The target is an HPt domain-containing protein from Hyphomicrobiales.

Target sequence: MGQAVLNAEHPVFSSPAGESQLEARSRPVDLVHLARQTGGNRGLEEEVLQIFLKQAHKLAREMEQGCDCDARKLAAHNLKGAARAVGAFNVANCAGDLEDHPSEAAYVSSLVAEVNITCDYISSLLR

Starting binder sequence: SSMPEKMLEVLDEIIEIVEEMLEEVEEGGEDEETIKILKRLKMFLEVVREMIENDPESFSDSAYGYLQLMKKDYKEILEEIRRRRRENQ

The predicted pose of the binder on its target:
């Protein structure tokens, strides 16, 4: 058996302390995931969240305003990647669905709704 | 070079370090969880790189310092991985 963990004390490799939340179905952003990705650098976390907030708002407005299906597919692809990176997994799932079905208005509506929920959450964190 | 170019250069260096970690870990027989962690980290860094490319003025000058610290940390981890593999031979 190889070495299971090379440096368990480094934030990127550590298992986060369990955060069991009976009332939290899912937080819109998995902050433990994001902390792991930034190595516990809170300044970088905030920089990344600010940019995601700005980009997600912009893309949601464009999708509501009826951009064409090719543009919608590309926007959904880009949003999916950004959302996965910051730990906004509900947005990422909705974006993936829209990327696969870019002409279906129901997927646009679902993604926009989830973006709004997630961006409100991020805004409350950054206050 | 401009600050956004410097950030992209540091990010590219960090991504290379993570790729070298992946090579060492895969060859060293580490468990799949460690490999998944490093792959997620690489993907995260690639997205941050893309964010900077799409809006270079959106990141503050402080982000460059954060990236330099990350590079130093990950370089030390890579050297530790390599040292342990040499000692296990």
């Amino acid at each position: 058996m190889g070495q299971a963990v090379l440096n368990a004390e480094h934030p990127v490799f550590s298992s986060p302390a369990g955060e069991s939340q009976l009332e939290a179905r899912s937080r819109p952003v998995d902050l433990v995931h994001l902390a792991r990705q930034t190595g516990g650098n809170r300044g970088l976390e905030e920089e990344v969240l600010q940019i995601f907030l700005k980009q997600a708002h912009k893309l949601a407005r464009e999708m509501e305003q009826g951009c064409d299906c090719d543009a919608r597919k590309l926007a959904a692809h880009n949003l999916k990647g950004a959302a996965r990176a910051v730990g906004a997994f509900n947005v990422a799932n909705c974006a993936g669905d829209l990327e696969d079905h870019p002409s279906e208005a129901a997927y646009v509506s679902s993604l926009v709704a989830e973006v709004n929920i997630t961006c409100d959450y991020i805004s409350s964190l950054l206050r | 070079s401009s600050m956004p170019e410097k950030m992209l250069e540091v990010l590219d260096e960090i991504i290379e370090i993570v790729e070298e970690m992946l090579e060492e870990v895969e060859e060293g027989g580490e468990d799949e969880e460690t490999i998944k962690i490093l792959k997620r980290l690489k993907m995260f860094l690639e997205v941050v790189r893309e964010m900077i490319e799409n809006d270079p003025e959106s990141f503050s000058d402080s982000a460059y310092g954060y990236l330099q610290l990350m590079k130093k940390d990950y370089k030390e981890i890579l050297e530790e991985i390599r040292r342990r593999r040499r000692e296990n031979q």

All structures and changes in binding described here are computed predictions, and none has been confirmed by measurement.

## Mutant 1

Problem. The starting binder is the first working design. What does Y66F, in its helix 3, do to affinity for the target?

Solution. It sharply reduces predicted affinity. Y66 lies against target N41, G43 and L44. F66 keeps these neighbours, adds E47 and gains a backbone hydrogen bond with N41, while binder V47 loses target A82. The tyrosine hydroxyl may matter, but the contacts do not show why.

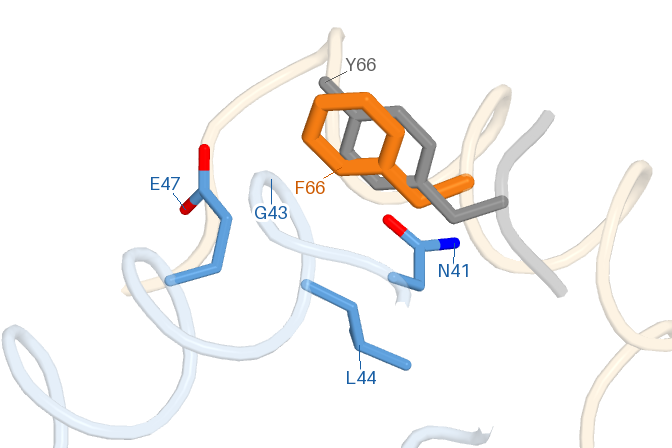
Y66F, with the old side chain in gray, the new one in orange, and target N41, G43, L44 and E47 in blue. Only one of the repeated predictions is pictured each time, with dashes for its possible hydrogen bonds; a bond that most other predictions lack is treated as absent in the text.

## Mutant 2

Problem. After M51D, in helix 2, does the binder attach better?

Solution. No, it is predicted to attach far less well. M51 nestles among target V48, I51 and A82, whereas the mutant cannot be placed on the target with confidence. Burying a charge in this nonpolar patch is probably too costly.

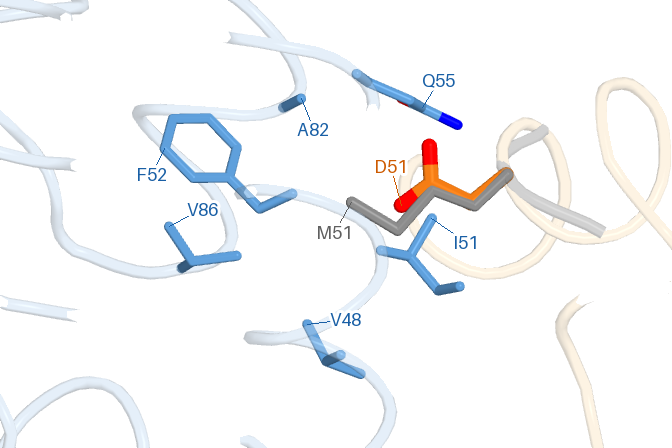
M51D laid onto the earlier pose, near target V48, I51, F52 and A82.

## Mutant 3

Problem. Will M70H, in helix 3, let the binder engage the target more strongly?

Solution. No, less strongly, by prediction. M70 touches target T38. H70 instead meets L44 and hydrogen-bonds to N41. A flexible nonpolar chain may suit this spot better than a polar ring, even one that finds a partner.

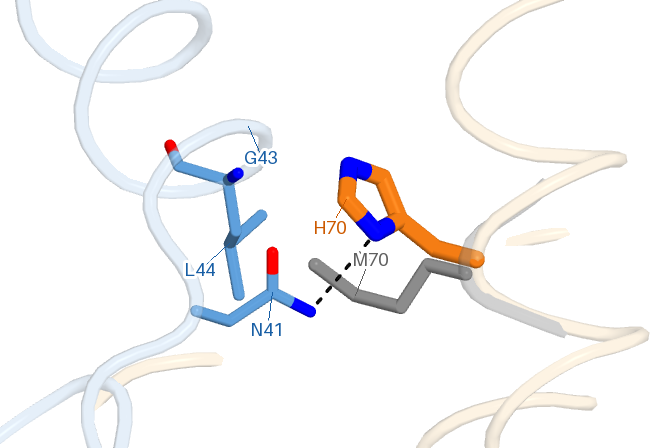
M70H, with the old binder laid onto the new pose, near target N41, G43 and L44.

## Mutant 4

Problem. Do F44M, in helix 2, and S60A, in the following loop, together leave binding unchanged?

Solution. No, predicted binding falls steeply. F44 covers target Q37, T38 and A85, but M44 only grazes A85. A60 loses both hydrogen bonds that S60 makes with target E47. The binder shifts, and its I37 and L38 leave target F13. Either replacement could be responsible.

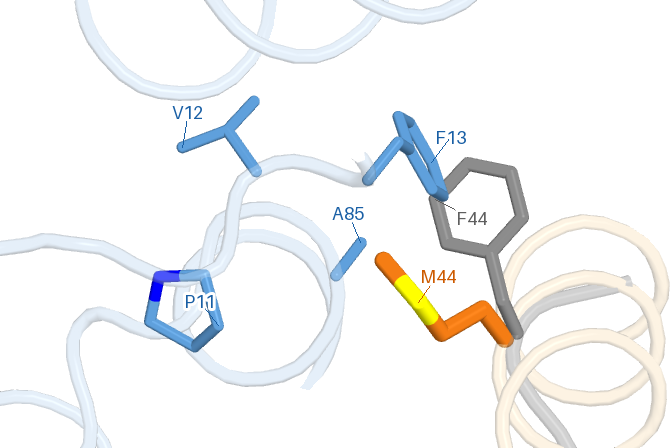
F44M, with the old binder laid onto the new pose, near target P11, V12, F13 and A85.

## Mutant 5

Problem. What does E30D, in the loop after helix 1, do to affinity?

Solution. It leaves predicted affinity about the same. E30 rests on target L6, while the shorter D30 touches and hydrogen-bonds to target Q3. The trade appears even, and the working design keeps E30.

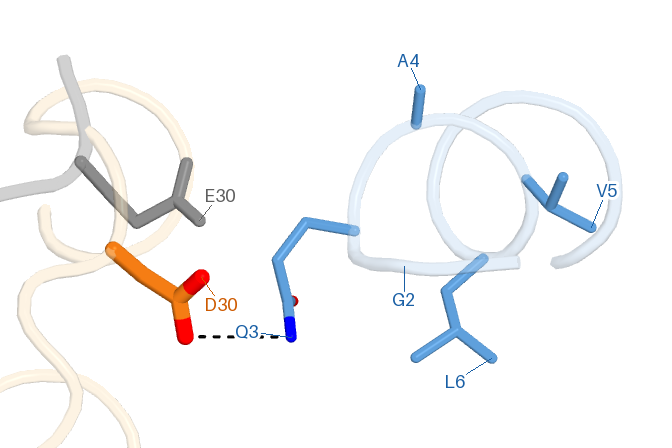
E30D near target Q3, A4, V5 and L6.

## Mutant 6

Problem. Does the binder attach better after Y66I, in helix 3?

Solution. No, it is expected to attach less well. I66 keeps target G43 and L44 and adds E47, but gives up N41. Binder F59 loses its contact with target E47, and S60 its backbone hydrogen bond there, despite new loop contacts with target K54 and Q55. With Y66F, this suggests that nonpolar bulk alone cannot replace tyrosine.

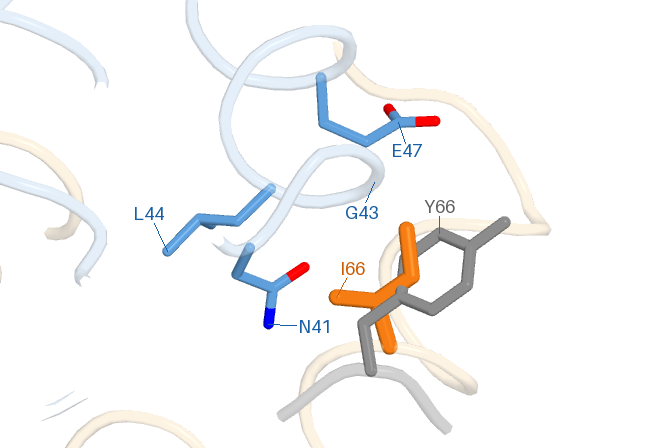
Y66I near target N41, G43, L44 and E47.

## Mutant 7

Problem. Will I37M, in helix 2, make the binder engage more strongly?

Solution. No, the modelled binding is weaker. Both side chains touch target V12 and F13, so the contacts offer no explanation. The stiffer, branched isoleucine may simply fit better.

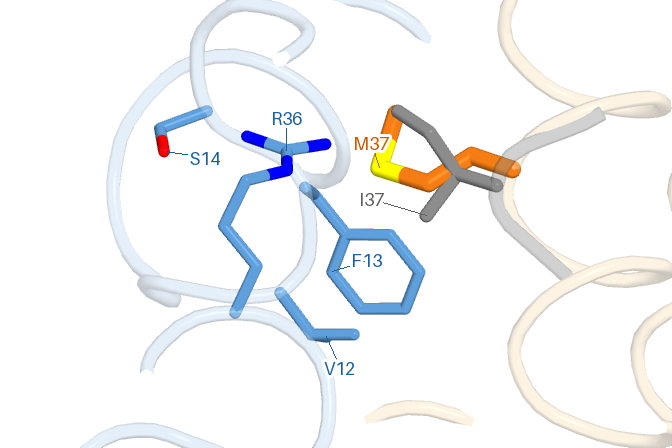
I37M near target V12, F13 and R36.

## Mutant 8

Problem. Does V25S, in helix 1, leave binding unchanged?

Solution. No, computed binding goes down. V25 only brushes target L6, and S25 makes no lasting contact. So small a loss hardly explains the result; valine may also support the binder's own fold.

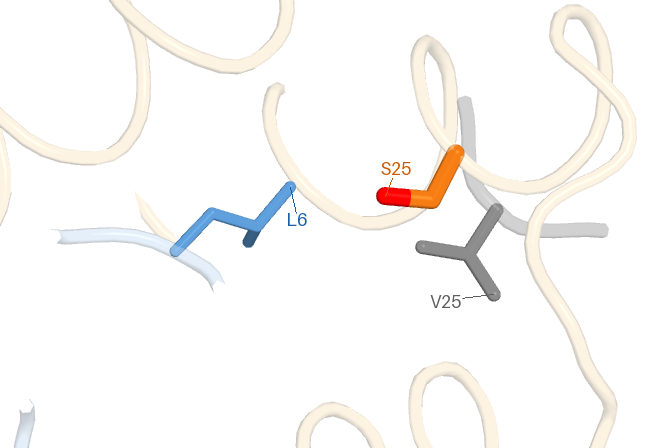
V25S near target L6.

## Mutant 9

Problem. What does F59D, in the loop between helices 2 and 3, do to affinity?

Solution. It greatly reduces predicted affinity. F59 lies across target E47 and I51. D59 holds neither, and binder S60 loses its backbone hydrogen bond with E47. The replacement removes a broad nonpolar surface and probably brings an unwelcome negative charge near that glutamate.

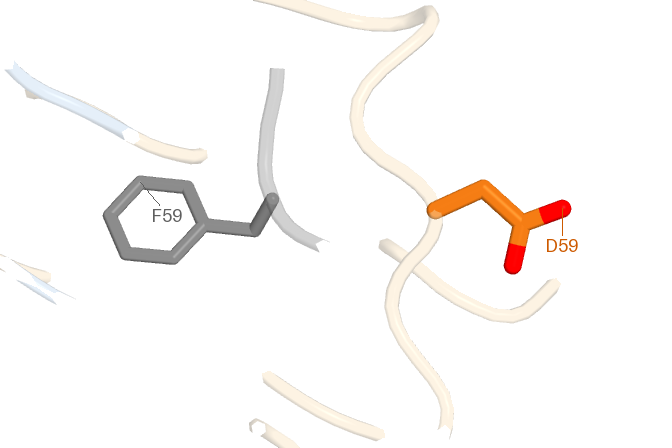
F59D, with the old binder laid onto the new pose and no target residue close enough to draw.

## Mutant 10

Problem. After S58D, in the same loop, does the binder attach better?

Solution. No, it is predicted to attach less well. D58 keeps the serine's contact with target I51 and adds a salt bridge to target K54. That apparent gain leaves the outcome unexplained, though a charge beside nonpolar I51 may cost more than the bridge returns.

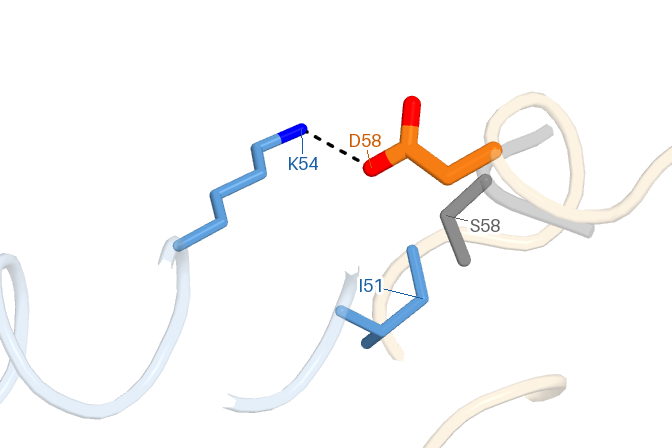
S58D near target I51 and K54.

## Mutant 11

Problem. Will M7V, in helix 1, and R40S, in helix 2, let the binder engage more strongly?

Solution. Yes, more strongly, by prediction, and this mutant becomes the working design. Neither M7 nor V7 makes steady contact with the target. R40 sits near target R36, another positive charge, whereas S40 hydrogen-bonds to target Q37. Binder F44 also reaches target L34. Relief of repulsion is a plausible cause, but the two replacements are not tested separately.

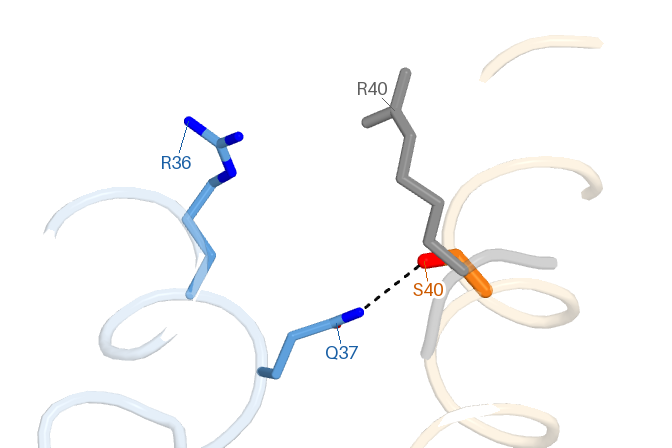
R40S near target R36 and Q37.

## Mutant 12

Problem. Does D55N, in the loop after helix 2, leave binding unchanged?

Solution. No, predicted binding goes up, so N55 joins the working design. The salt bridge from D55 to target K54 gives way to a hydrogen bond with target Q55. Binder I52 gains contact with target I51, while M51 loses a backbone hydrogen bond with Q55. A neutral amide may be cheaper to take out of water than a carboxylate.

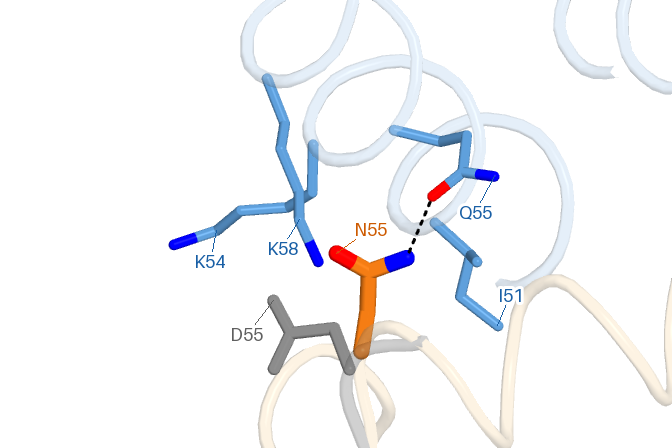
D55N, with the old binder laid onto the new pose, near target I51, K54, Q55 and K58.

## Mutant 13

Problem. What does Y66R, in helix 3, do to affinity?

Solution. It lowers predicted affinity a great deal. R66 forms salt bridges with target E46 and E47 and still touches G43, but abandons N41 and L44. The binder shifts, separating its L67 from target L44 and its M70 from target T38. Charge pairing seems a poor substitute for the tyrosine's fit.

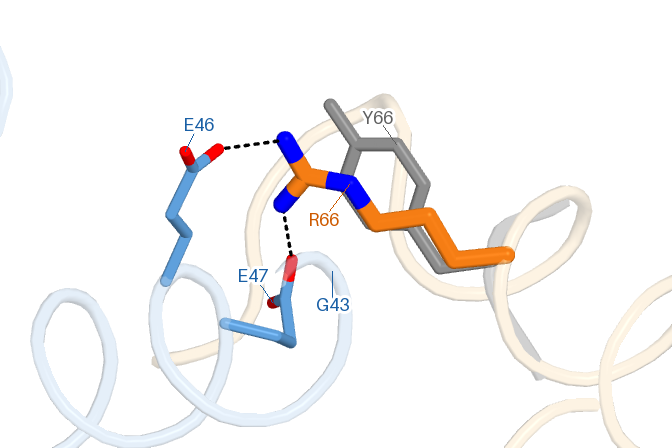
Y66R, with the old binder laid onto the new pose, near target G43, E46 and E47.

## Mutant 14

Problem. Does the binder attach better after A63L, in helix 3?

Solution. Yes, it is expected to attach better, and L63 enters the working design. Both residues touch target E47, but leucine may cover more of that side chain's nonpolar stem. The contacts alone do not account for the gain, since binder V47, Y66 and L67 lose target G81, N41 and L44, respectively.

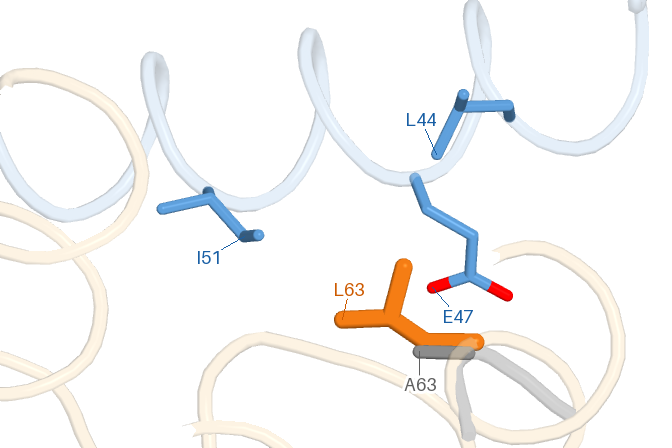
A63L near target L44, E47 and I51.

## Mutant 15

Problem. Will I52S, in helix 2, let the binder engage more strongly?

Solution. No, the modelled binding is far weaker. I52 presses against target I51, which S52 scarcely reaches. Binder S58 also loses target I51 and K54, and S60 its backbone hydrogen bond with target E47. The isoleucine probably both covers a nonpolar spot and braces the loop.

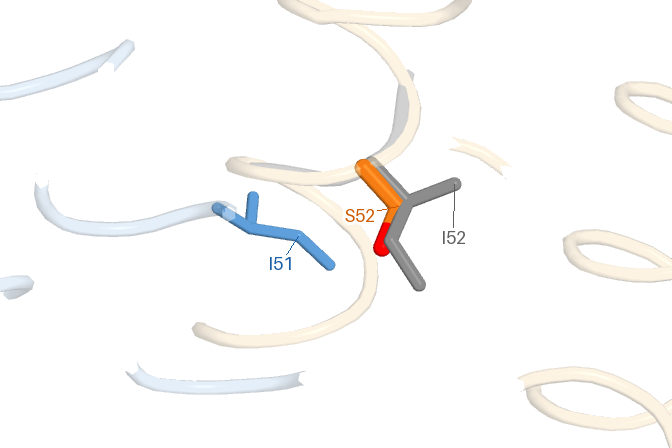
I52S near target I51.

## Mutant 16

Problem. Do S60D, in the loop before helix 3, and D73H, within that helix, leave binding unchanged?

Solution. No, computed binding drops sharply. D60 keeps the backbone hydrogen bond with target E47 but replaces the serine's side-chain bond with a like charge. Position 73 only skims target H10 either way. Repulsion from E47 is the likelier cause, although neither replacement is tested alone.

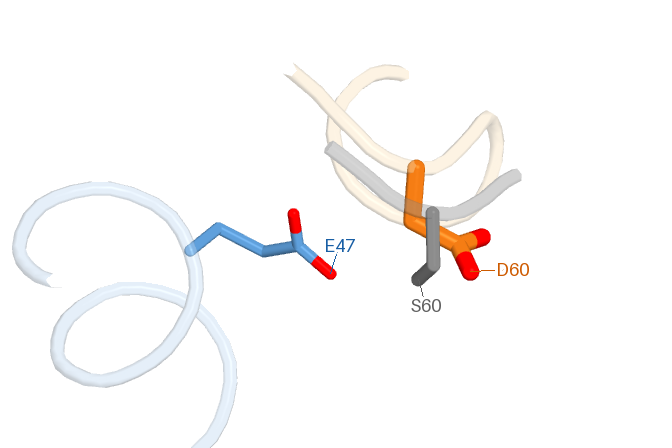
S60D near target E47.

## Mutant 17

Problem. What does R84W, in helix 3, do to affinity?

Solution. It leaves predicted affinity about where it was, and R84 stays. The arginine grazes target M1, Q3 and A4. W84 rests on M1 and G2 and hydrogen-bonds to the M1 backbone. Contacts with this possibly mobile end of the target chain seem to add little.

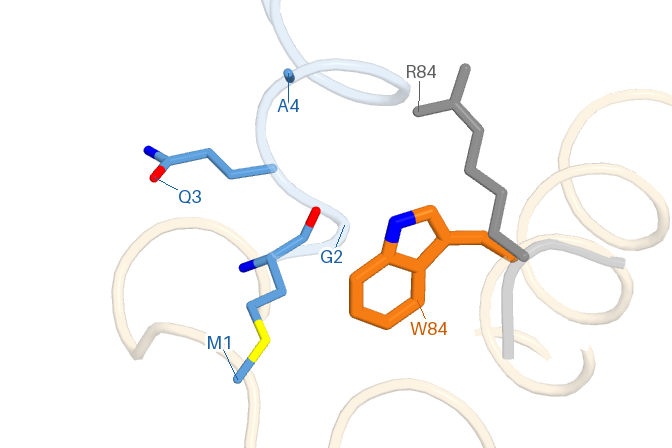
R84W near target M1, G2, Q3 and A4.

## What the target wants

The best design is mutant 14, which carries M7V, R40S, D55N and A63L. It is predicted to bind far better than the starting binder, and its interface is modelled with confidence.

Final binder sequence: SSMPEKVLEVLDEIIEIVEEMLEEVEEGGEDEETIKILKSLKMFLEVVREMIENNPESFSDSLYGYLQLMKKDYKEILEEIRRRRRENQ

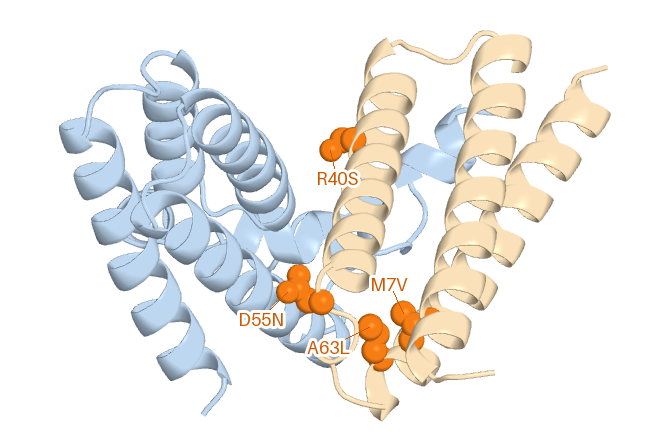
The final complex, with the target in pale blue, the binder in pale orange and the side chains that differ from the start as orange spheres.

The predictions favor a largely nonpolar face on binder helix 2. F44 covers target L34, Q37, T38, V48 and A85; M51 meets target I51, F52 and A82; I52 adds to the cover on target I51; and I37 rests on target F13. In the following loop they favor aromatic F59 against target I51, and a serine at 60 that hydrogen-bonds to target E47. In helix 3 they favor leucine at 63 against E47, tyrosine specifically at 66 over target G43 and L44, and methionine at 70 beside L44.

At the edges, they favor neutral polar side chains: N55 by target Q55, serine at 58 and, with less certainty, S40 by target Q37. They disfavor aspartate at binder positions 51, 58 and 59, serine at 25 or 52, and probably like charges facing target R36 or E47. An added salt bridge or hydrogen bond is no assurance of better predicted binding, especially when it displaces a close nonpolar fit.